# Designing a minibinder against phosphopantetheine adenylyltransferase

The binder covered a surface of phosphopantetheine adenylyltransferase where a helix with exposed hydrophobic side chains lay beside a pocket bordered by polar and charged loops. The starting design, 66 residues long, met this surface with its third and fourth helices and the loop between them. All structures and binding effects described here were computed, not measured.

Target sequence: MRRAVCPGSFDPLHKGHVEVIARAANLFEEVVVAVSANPAKTYRFSVDERIAMIEATVSSLAGVAVRPMGPGLLAEFCRQIGADAIVKGLRGGADLEFEAPMAAMNRHLTGVETVYLPADARYTHVSSSLIKEVHGLGGDVAEFVPAAVLRGLDGGA

Starting binder: SLEEIIKILSKEELKYFSKEELLDVLYLVEQYYFDNDDDDDDREIFKQIINAIFELLIDIDDDDDQ

Computed backbone of the complex, before any changes:
């Protein structure tokens, strides 16, 4: 297998995401981190801010590129860049139940397969929404986010 | 809201959608698969919508092959 896509909003990136991206980079020659940029959604950070945070964090990983996801469906993005698989983390059985219909849909649309990696136990309860909520209430999130993300949260961007 | 409108769609409503309209709904629902705040009660609704769209797209594509 040559190229994988790790999709997400990454708003913000957290260590659970990084752990999955790093494992994908060990399994595939190339990993594209595809950052969602749907103009109908409100994000805490701009697409450029999210890309910059991811790039700063994954710069030491060989074969990892970060790109905004263009308009349209993830399956079509994967087809356009010649990705062999979508790689996502699973935090538990409920995630698989939610994810399986979309995986079947993407396979139907373009033939792209989805590969799931069981999440590291350290991060199974970490989410971007929880990080934003805890940080907004004055809680310390430093152990769950990369340094670039923590600076962005603290800087009020 | 658009999210509220999407949440009330069932296979009975979706069966009257064109292929292009079904793919537009899919695009909107796909966003919830990119966020990992996914312990939302709405996950079952989005799963049902995806399954309905999938079944309908299979039927459309099979008819095109006939």
């Amino acid at each position: 297998m040559r190229r994988a896509v790790c999709p997400g909003s990454f708003d913000p990136l957290h260590k659970g995401h990084v752990e999955v991206i790093a494992r994908a980079a060990n399994l595939f020659e190339e990993v594209v981190v595809a950052v969602s940029a749907n103009p109908a959604k409100t994000y805490r950070f701009s697409v450029d801010e999210r890309i910059a945070m991811i790039e700063a964090t994954v710069s030491s990983l060989a074969g990892v590129a970060v790109r905004p996801m263009g308009p349209g469906l993830l399956a079509e993005f994967c087809r356009q860049i010649g990705a062999d698989a979508i790689v996502k983390g699973l935090r538990g059985g409920a995630d698989l139940e939610f994810e399986a219909p979309m995986a079947a849909m993407n396979r139907h649309l373009t033939g792209v397969e989805t590969v799931y990696l069981p999440a590291d136990a350290r991060y199974t309860h970490v989410s971007s929404s929880l990080i934003k909520e805890v940080h907004g209430l004055g809680g310390d999130v430093a152990e769950f986010v990369p340094a670039a993300v923590l600076r962005g949260l603290d800087g009020g961007a | 809201s658009l999210e509220e409108i999407i949440k009330i769609l069932s296979k009975e409503e979706l069966k009257y959608f064109s292929k292009e309209e079904l793919l537009d709904v899919l695009y909107l629902v796909e966003q919830y698969y990119f966020d990992n705040d996914d312990d939302d009660d709405d996950r079952e609704i989005f799963k049902q919508i995806i399954n309905a769209i999938f079944e309908l797209l299979i039927d459309i594509d099979d008819d095109d092959d006939q």

Each candidate was made from the running best, initially the starting design, and compared with it. Mutations always refer to the binder.

## 1. Arg43→Glu + Ile58→Leu

Predicted binding was far weaker with Arg43→Glu + Ile58→Leu, both in helix 4. Arg43 had formed a salt bridge with target Asp95 and rested on Phe98, whereas glutamate only grazed that ring. Leu58 packed against target His108, so the charge reversal was the likelier cause, though neither mutation was tested alone.

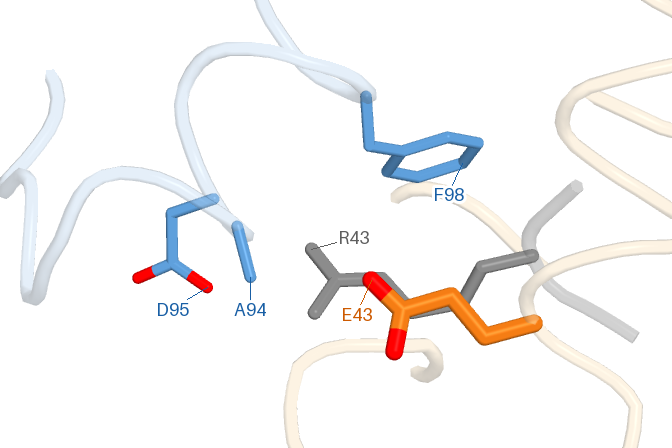
Arg43→Glu near target Ala94, Asp95 and Phe98, with the old side chain gray, the new one orange and target residues blue. Here and below, any dashes link polar atoms that lie close in one sampled model; a bond that most other predictions lack is treated as absent in the text.

## 2. Asp35→Tyr + Arg43→Glu

With Asp35→Tyr + Arg43→Glu, predicted affinity fell. Position 35, in helix 3, lost its salt bridge with target Lys41. Tyrosine instead entered the target pocket of Pro7, Gly8, Ser36, Met69 and Leu74, previously occupied by binder Phe34, suggesting that the helix had shifted. Glu43 also brought a like charge near target Asp95.

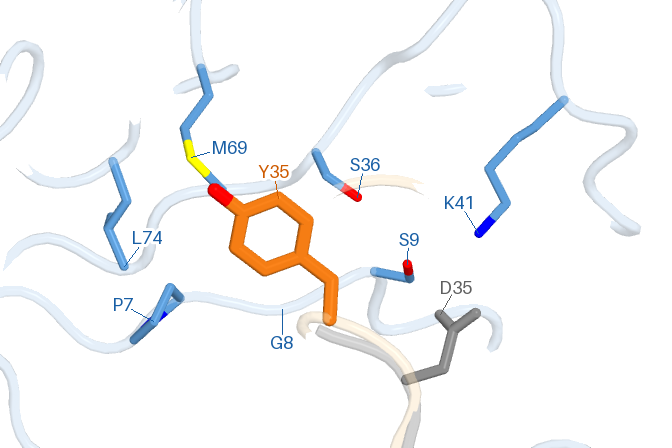
Asp35→Tyr with target Pro7, Ser9, Lys41 and Met69.

## 3. Phe54→Leu

Phe54→Leu strengthened predicted binding and gave a new running best. Leucine kept this helix 4 position against target Ala104, Met105 and His108, while binder Ile58 gained packing on the same histidine. The smaller hydrophobic side chain may have let the helices settle together more comfortably.

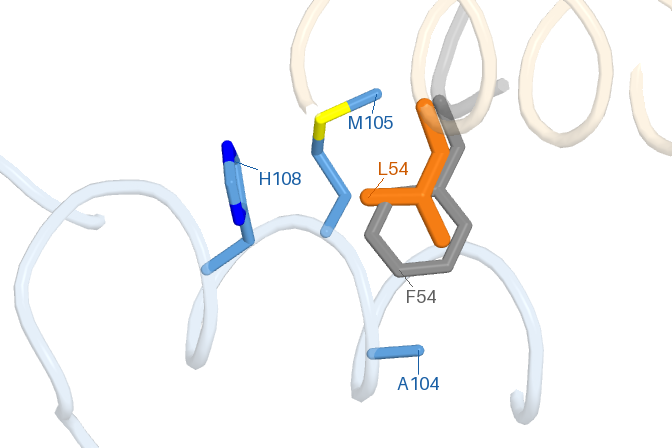
Phe54→Leu beside target Ala104, Met105 and His108.

## 4. Gln31→Ile + Asp37→Glu

The pair Gln31→Ile + Asp37→Glu lowered predicted affinity. In helix 3, isoleucine lay against target Asn38 and Lys41 but could not replace glutamine's hydrogen bond to Ser36. Loop position 37 exchanged its bond to target Ser129 for a backbone bond to Arg91. Binder Tyr33 also rearranged its hydrogen bonds, leaving no single clear cause.

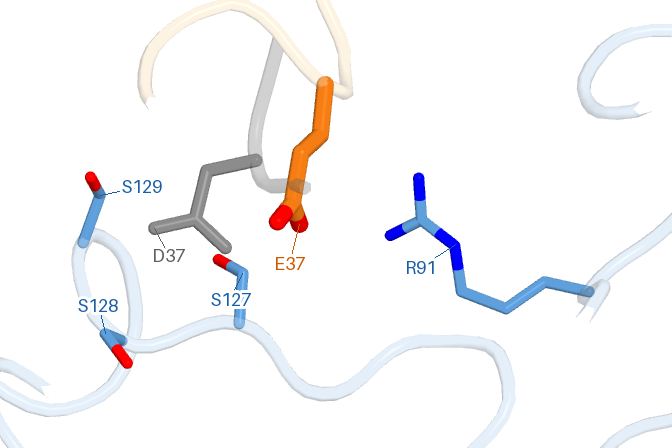
Asp37→Glu near target Arg91, Ser127, Ser128 and Ser129.

## 5. Tyr33→Gln + Asp37→Glu + Ile45→Val + Asn51→Glu

Predicted affinity rose with Tyr33→Gln + Asp37→Glu + Ile45→Val + Asn51→Glu, and all four were carried forward. Position 33, in helix 3, gave up its packing on target Phe98, Glu99 and Met102, and position 37 let go of target Ser129. In helix 4, position 45 still had no steady partner, and Glu51 stayed on target Pro101.

These contacts did not explain the gain. Binder Asp35 may have contributed, trading its hydrogen bond with target Ser9 for bonds to Lys41 and Tyr43.

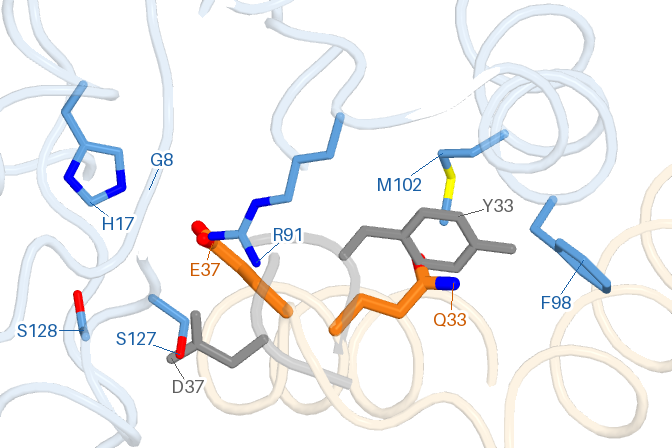
Asp37→Glu and Tyr33→Gln with target His17, Arg91, Phe98 and Met102.

## 6. Leu26→Pro + Phe34→Tyr + Glu37→Thr + Asp61→His

Leu26→Pro + Phe34→Tyr + Glu37→Thr + Asp61→His made predicted binding much weaker. Pro26 lost contact with target Leu73 and, lacking a backbone NH, may have distorted helix 3. Tyr34 remained in the pocket but lost target Leu74 and Ser9. Thr37 had no lasting contact, and His61 did not keep aspartate's hydrogen bond to target His108.

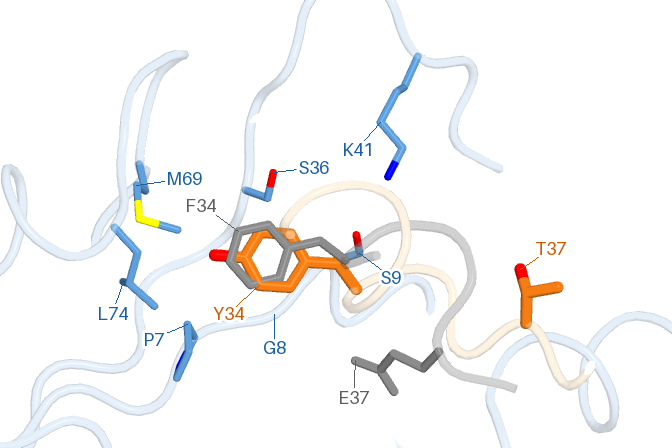
Phe34→Tyr and Glu37→Thr with target Pro7, Ser9, Met69 and Leu74.

## 7. Tyr27→Leu + Glu30→Trp + Gln31→Asn + Gln33→Val

Predicted affinity fell steeply with Tyr27→Leu + Glu30→Trp + Gln31→Asn + Gln33→Val, all in helix 3. This candidate could not be placed reliably, so its contacts were unknown. Previously, Tyr27 had covered target Gly72 and Leu73, and binder Glu30 had hydrogen-bonded to the backbone of target Leu74. Bulky tryptophan may have been a poor substitute so close to the target's main chain.

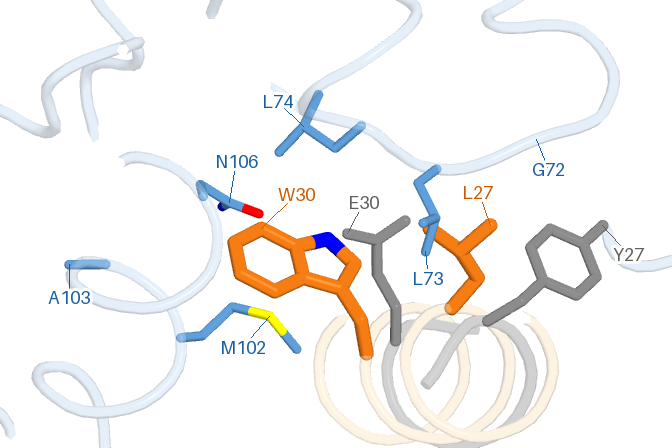
Glu30→Trp and Tyr27→Leu laid onto the earlier design's pose, near target Gly72, Leu73 and Leu74.

## 8. Gln31→Ile

Alone, Gln31→Ile left predicted binding about the same and was not kept. Glutamine had only brushed target Ser36, Ala37 and Asn38, while isoleucine packed against Asn38. Losses elsewhere, including binder Asp35's backbone bond to target Lys41, may have offset that gain.

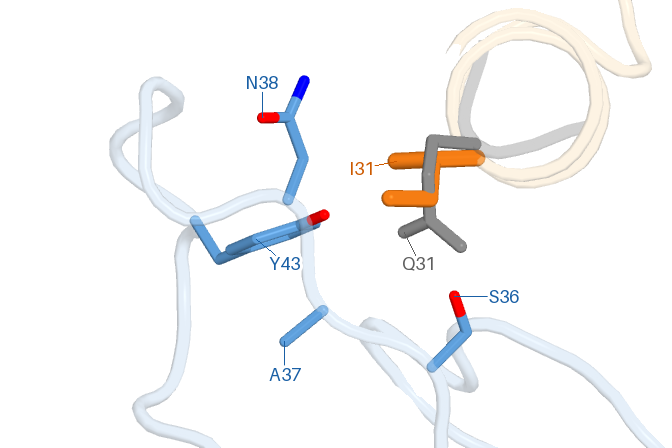
Gln31→Ile beside target Ser36, Ala37, Asn38 and Tyr43.

## 9. Phe34→Val + Glu37→Ser + Lys47→Leu + Leu54→Phe

A large fall in predicted affinity followed Phe34→Val + Glu37→Ser + Lys47→Leu + Leu54→Phe. Valine reached only Gly8 in the target pocket and was probably too short to fill it. In helix 4, Leu47 met target Pro101 but lacked lysine's salt bridge to Glu97. Ser37 found no stable partner, and Phe54 undid an earlier favorable mutation.

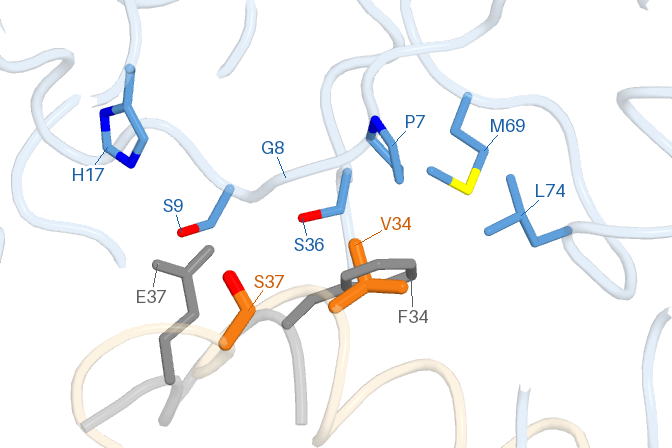
Phe34→Val and Glu37→Ser with target Pro7, Gly8, His17 and Met69.

## 10. Glu30→Gln + Glu44→Lys

Predicted binding was stronger with Glu30→Gln + Glu44→Lys, which became the running best. Gln30 hydrogen-bonded to the backbone of target Gly72 as well as Leu74, consistent with an amide's ability to both donate and accept. In helix 4, Lys44 removed a like charge near target Glu97. Either mutation could have helped, and binder Gln31 also gained bonds to target Ser36 and Ala37.

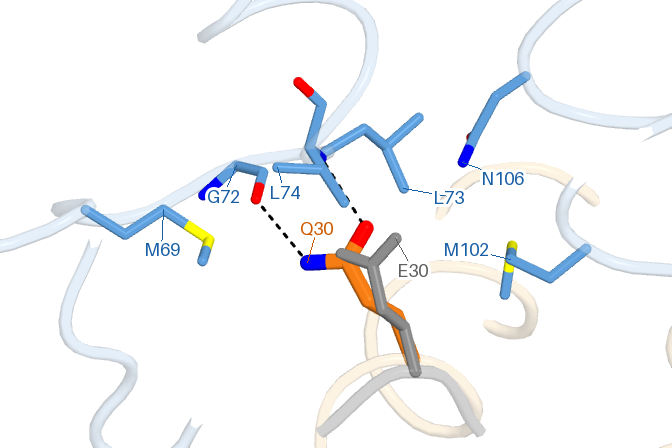
Glu30→Gln near target Gly72, Leu73 and Leu74.

## 11. Phe34→Leu + Arg43→Ala

Phe34→Leu + Arg43→Ala weakened predicted binding. Leucine retained only Pro7 in the target pocket, and alanine stayed on target Phe98 without arginine's salt bridges to Asp95 and Glu99. New hydrogen bonds from binder Glu37 to target His14 and His17 apparently did not compensate.

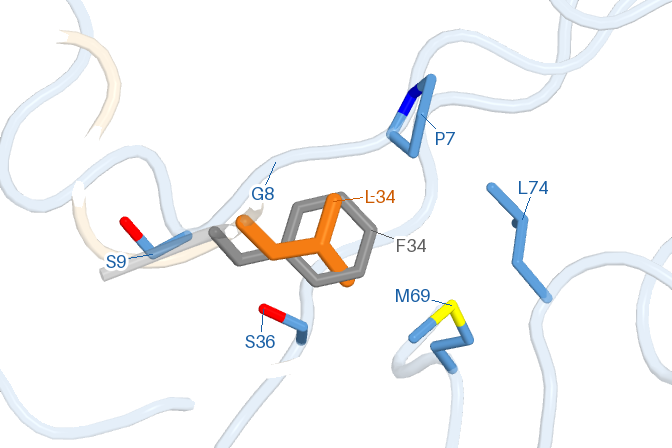
Phe34→Leu among target Pro7, Gly8, Ser36 and Met69.

## 12. Leu26→Phe + Gln33→Met + Asp38→Ala + Leu54→Arg

With Leu26→Phe + Gln33→Met + Asp38→Ala + Leu54→Arg, predicted affinity fell sharply. Phe26 added packing on target Leu109, as did Met33 on target Phe98 and Met102. However, loop residue Ala38 lost aspartate's salt bridge to target Arg91 and its hydrogen bond to Ser127. Arg54 kept leucine's neighbors but put a charge on a largely hydrophobic patch. These costs plausibly outweighed the extra packing.

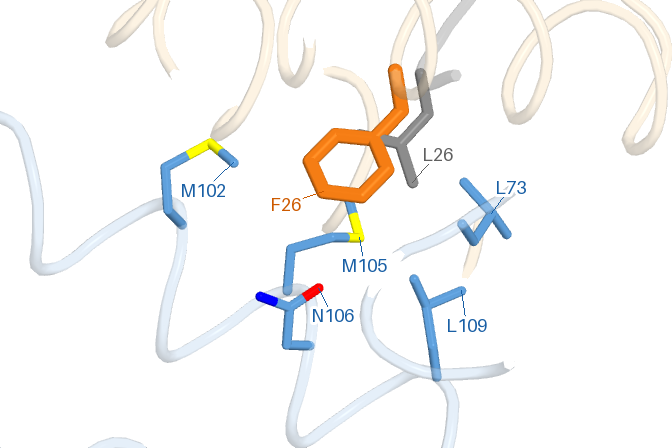
Leu26→Phe beside target Leu73, Met102, Met105 and Leu109.

## 13. Arg43→Trp + Ile50→Trp

Arg43→Trp + Ile50→Trp gave far weaker predicted binding. Trp43 lay against target Glu97 and Phe98 but could form no salt bridges. Trp50, also in helix 4, kept isoleucine's target partners Pro101, Met102 and Met105. Its bulk may have wedged the surfaces apart, since binder Leu26 lost packing on target Leu73 and Met102.

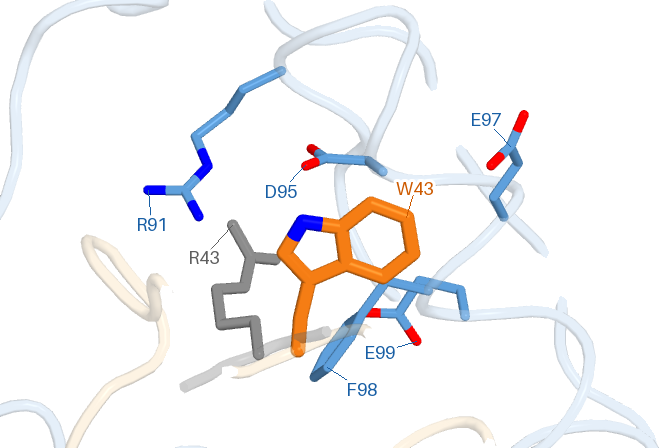
Arg43→Trp near target Asp95, Glu97, Phe98 and Glu99.

## 14. Glu37→Thr + Arg43→Met

Predicted affinity dropped greatly with Glu37→Thr + Arg43→Met. In the running best, Glu37 had hydrogen-bonded to target Arg91 and Ser128, whereas threonine merely skimmed Arg91. Methionine preserved packing on target Phe98 but not the salt bridges, suggesting that hydrophobic contact alone was insufficient at position 43.

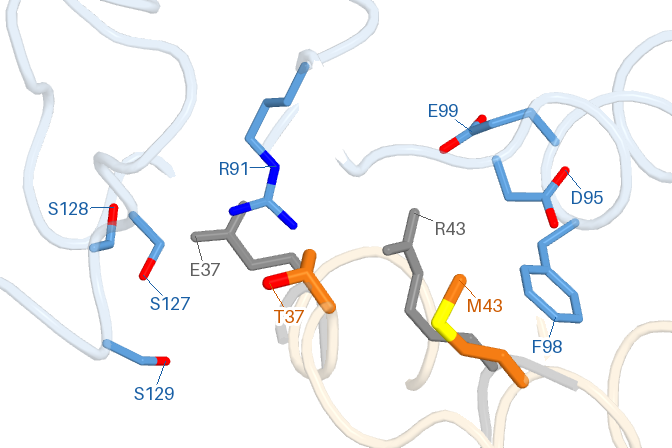
Arg43→Met and Glu37→Thr with target Arg91, Asp95, Phe98 and Ser128.

## 15. Gln30→Ala + Phe34→Gln + Arg43→Glu + Leu57→Trp

Gln30→Ala + Phe34→Gln + Arg43→Glu + Leu57→Trp left predicted binding much weaker, and no trustworthy pose emerged. The mutations removed a backbone-binding amide, made the pocket residue polar, reversed a paired charge and enlarged a helix 4 residue that had rested on target Met105. Their effects could not be separated.

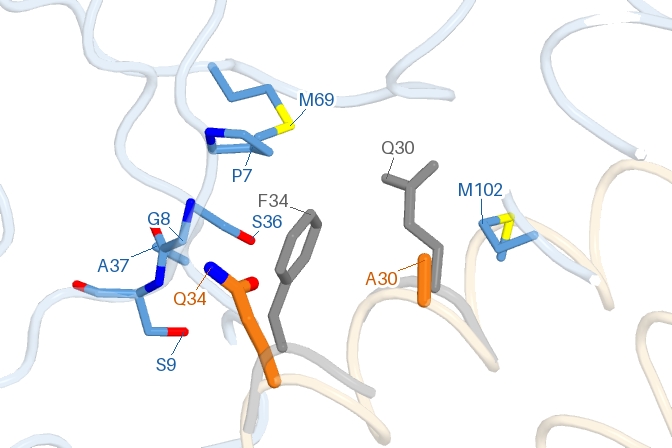
Phe34→Gln and Gln30→Ala laid onto the earlier design's pose, with target Pro7, Ser36, Met69 and Met102.

## 16. Gln30→Lys + Asp40→Asn

For Gln30→Lys + Asp40→Asn, predicted affinity fell a long way, and the binder's placement was uncertain. Lysine's charged side chain cannot accept hydrogen bonds, so it probably could not reproduce glutamine's pairing with the target backbone. Replacing Asp40, which had leaned on target Phe98 from helix 4, may also have mattered.

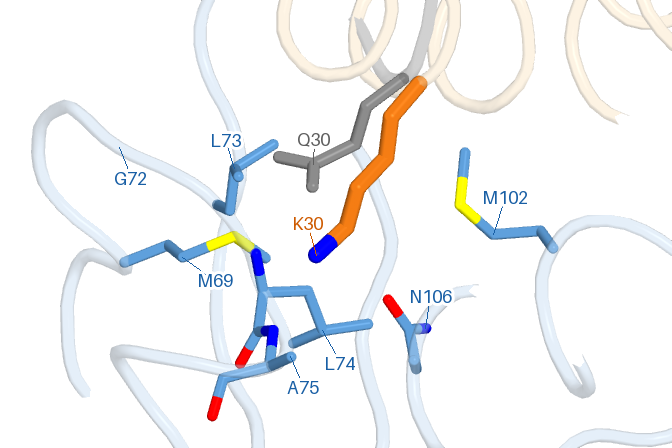
Gln30→Lys laid onto the earlier design's pose, near target Gly72, Leu73 and Leu74.

## 17. Phe34→Ala + Asp35→Gly + Glu37→Ile + Ile53→Ala

Predicted binding was far weaker after Phe34→Ala + Asp35→Gly + Glu37→Ile + Ile53→Ala. Without a dependable pose, only the old contacts offered clues. The candidate lacked the pocket-filling ring, the carboxylates that had engaged target Lys41 and Ser128, and much of a helix 4 side chain that had covered target Met105.

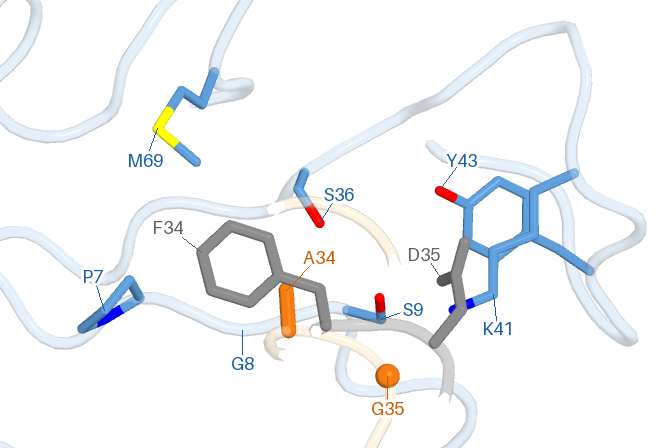
Phe34→Ala and Asp35→Gly with target Pro7, Ser9, Lys41 and Tyr43.

## What the predictions favored

Candidate 10 was the overall best, with a confidently modelled interface and far stronger predicted binding than the start. It carried Glu30→Gln + Tyr33→Gln + Asp37→Glu + Glu44→Lys + Ile45→Val + Asn51→Glu + Phe54→Leu.

Final binder: SLEEIIKILSKEELKYFSKEELLDVLYLVQQYQFDNEDDDDDRKVFKQIIEAILELLIDIDDDDDQ

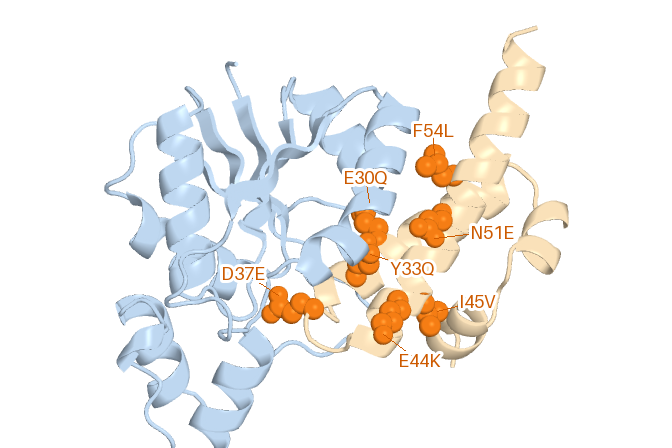
The whole final complex, with the target pale blue, the binder pale orange and side chains that differ from the start as orange spheres.

Most mutations came in groups, so the preferences at individual positions were largely inferred. On binder helix 3, the predictions favored phenylalanine at 34 for the pocket, an amide at 30 for the backbone of target Gly72 and Leu74, and aspartate at 35 for target Ser9, Lys41 and Tyr43. They also favored complementary charges, with binder Asp38 facing target Arg91 and binder Arg43 facing target Asp95 and Glu99. Aliphatic side chains at binder positions 26, 50, 53, 54 and 57 covered the hydrophobic patch around target Met105, and leucine at 54 was the only improvement isolated to one mutation.

The predictions argued against shrinking the pocket residue, removing the positive charge at 43 or placing proline in helix 3, and against crowding the hydrophobic patch with tryptophan or charging it with arginine.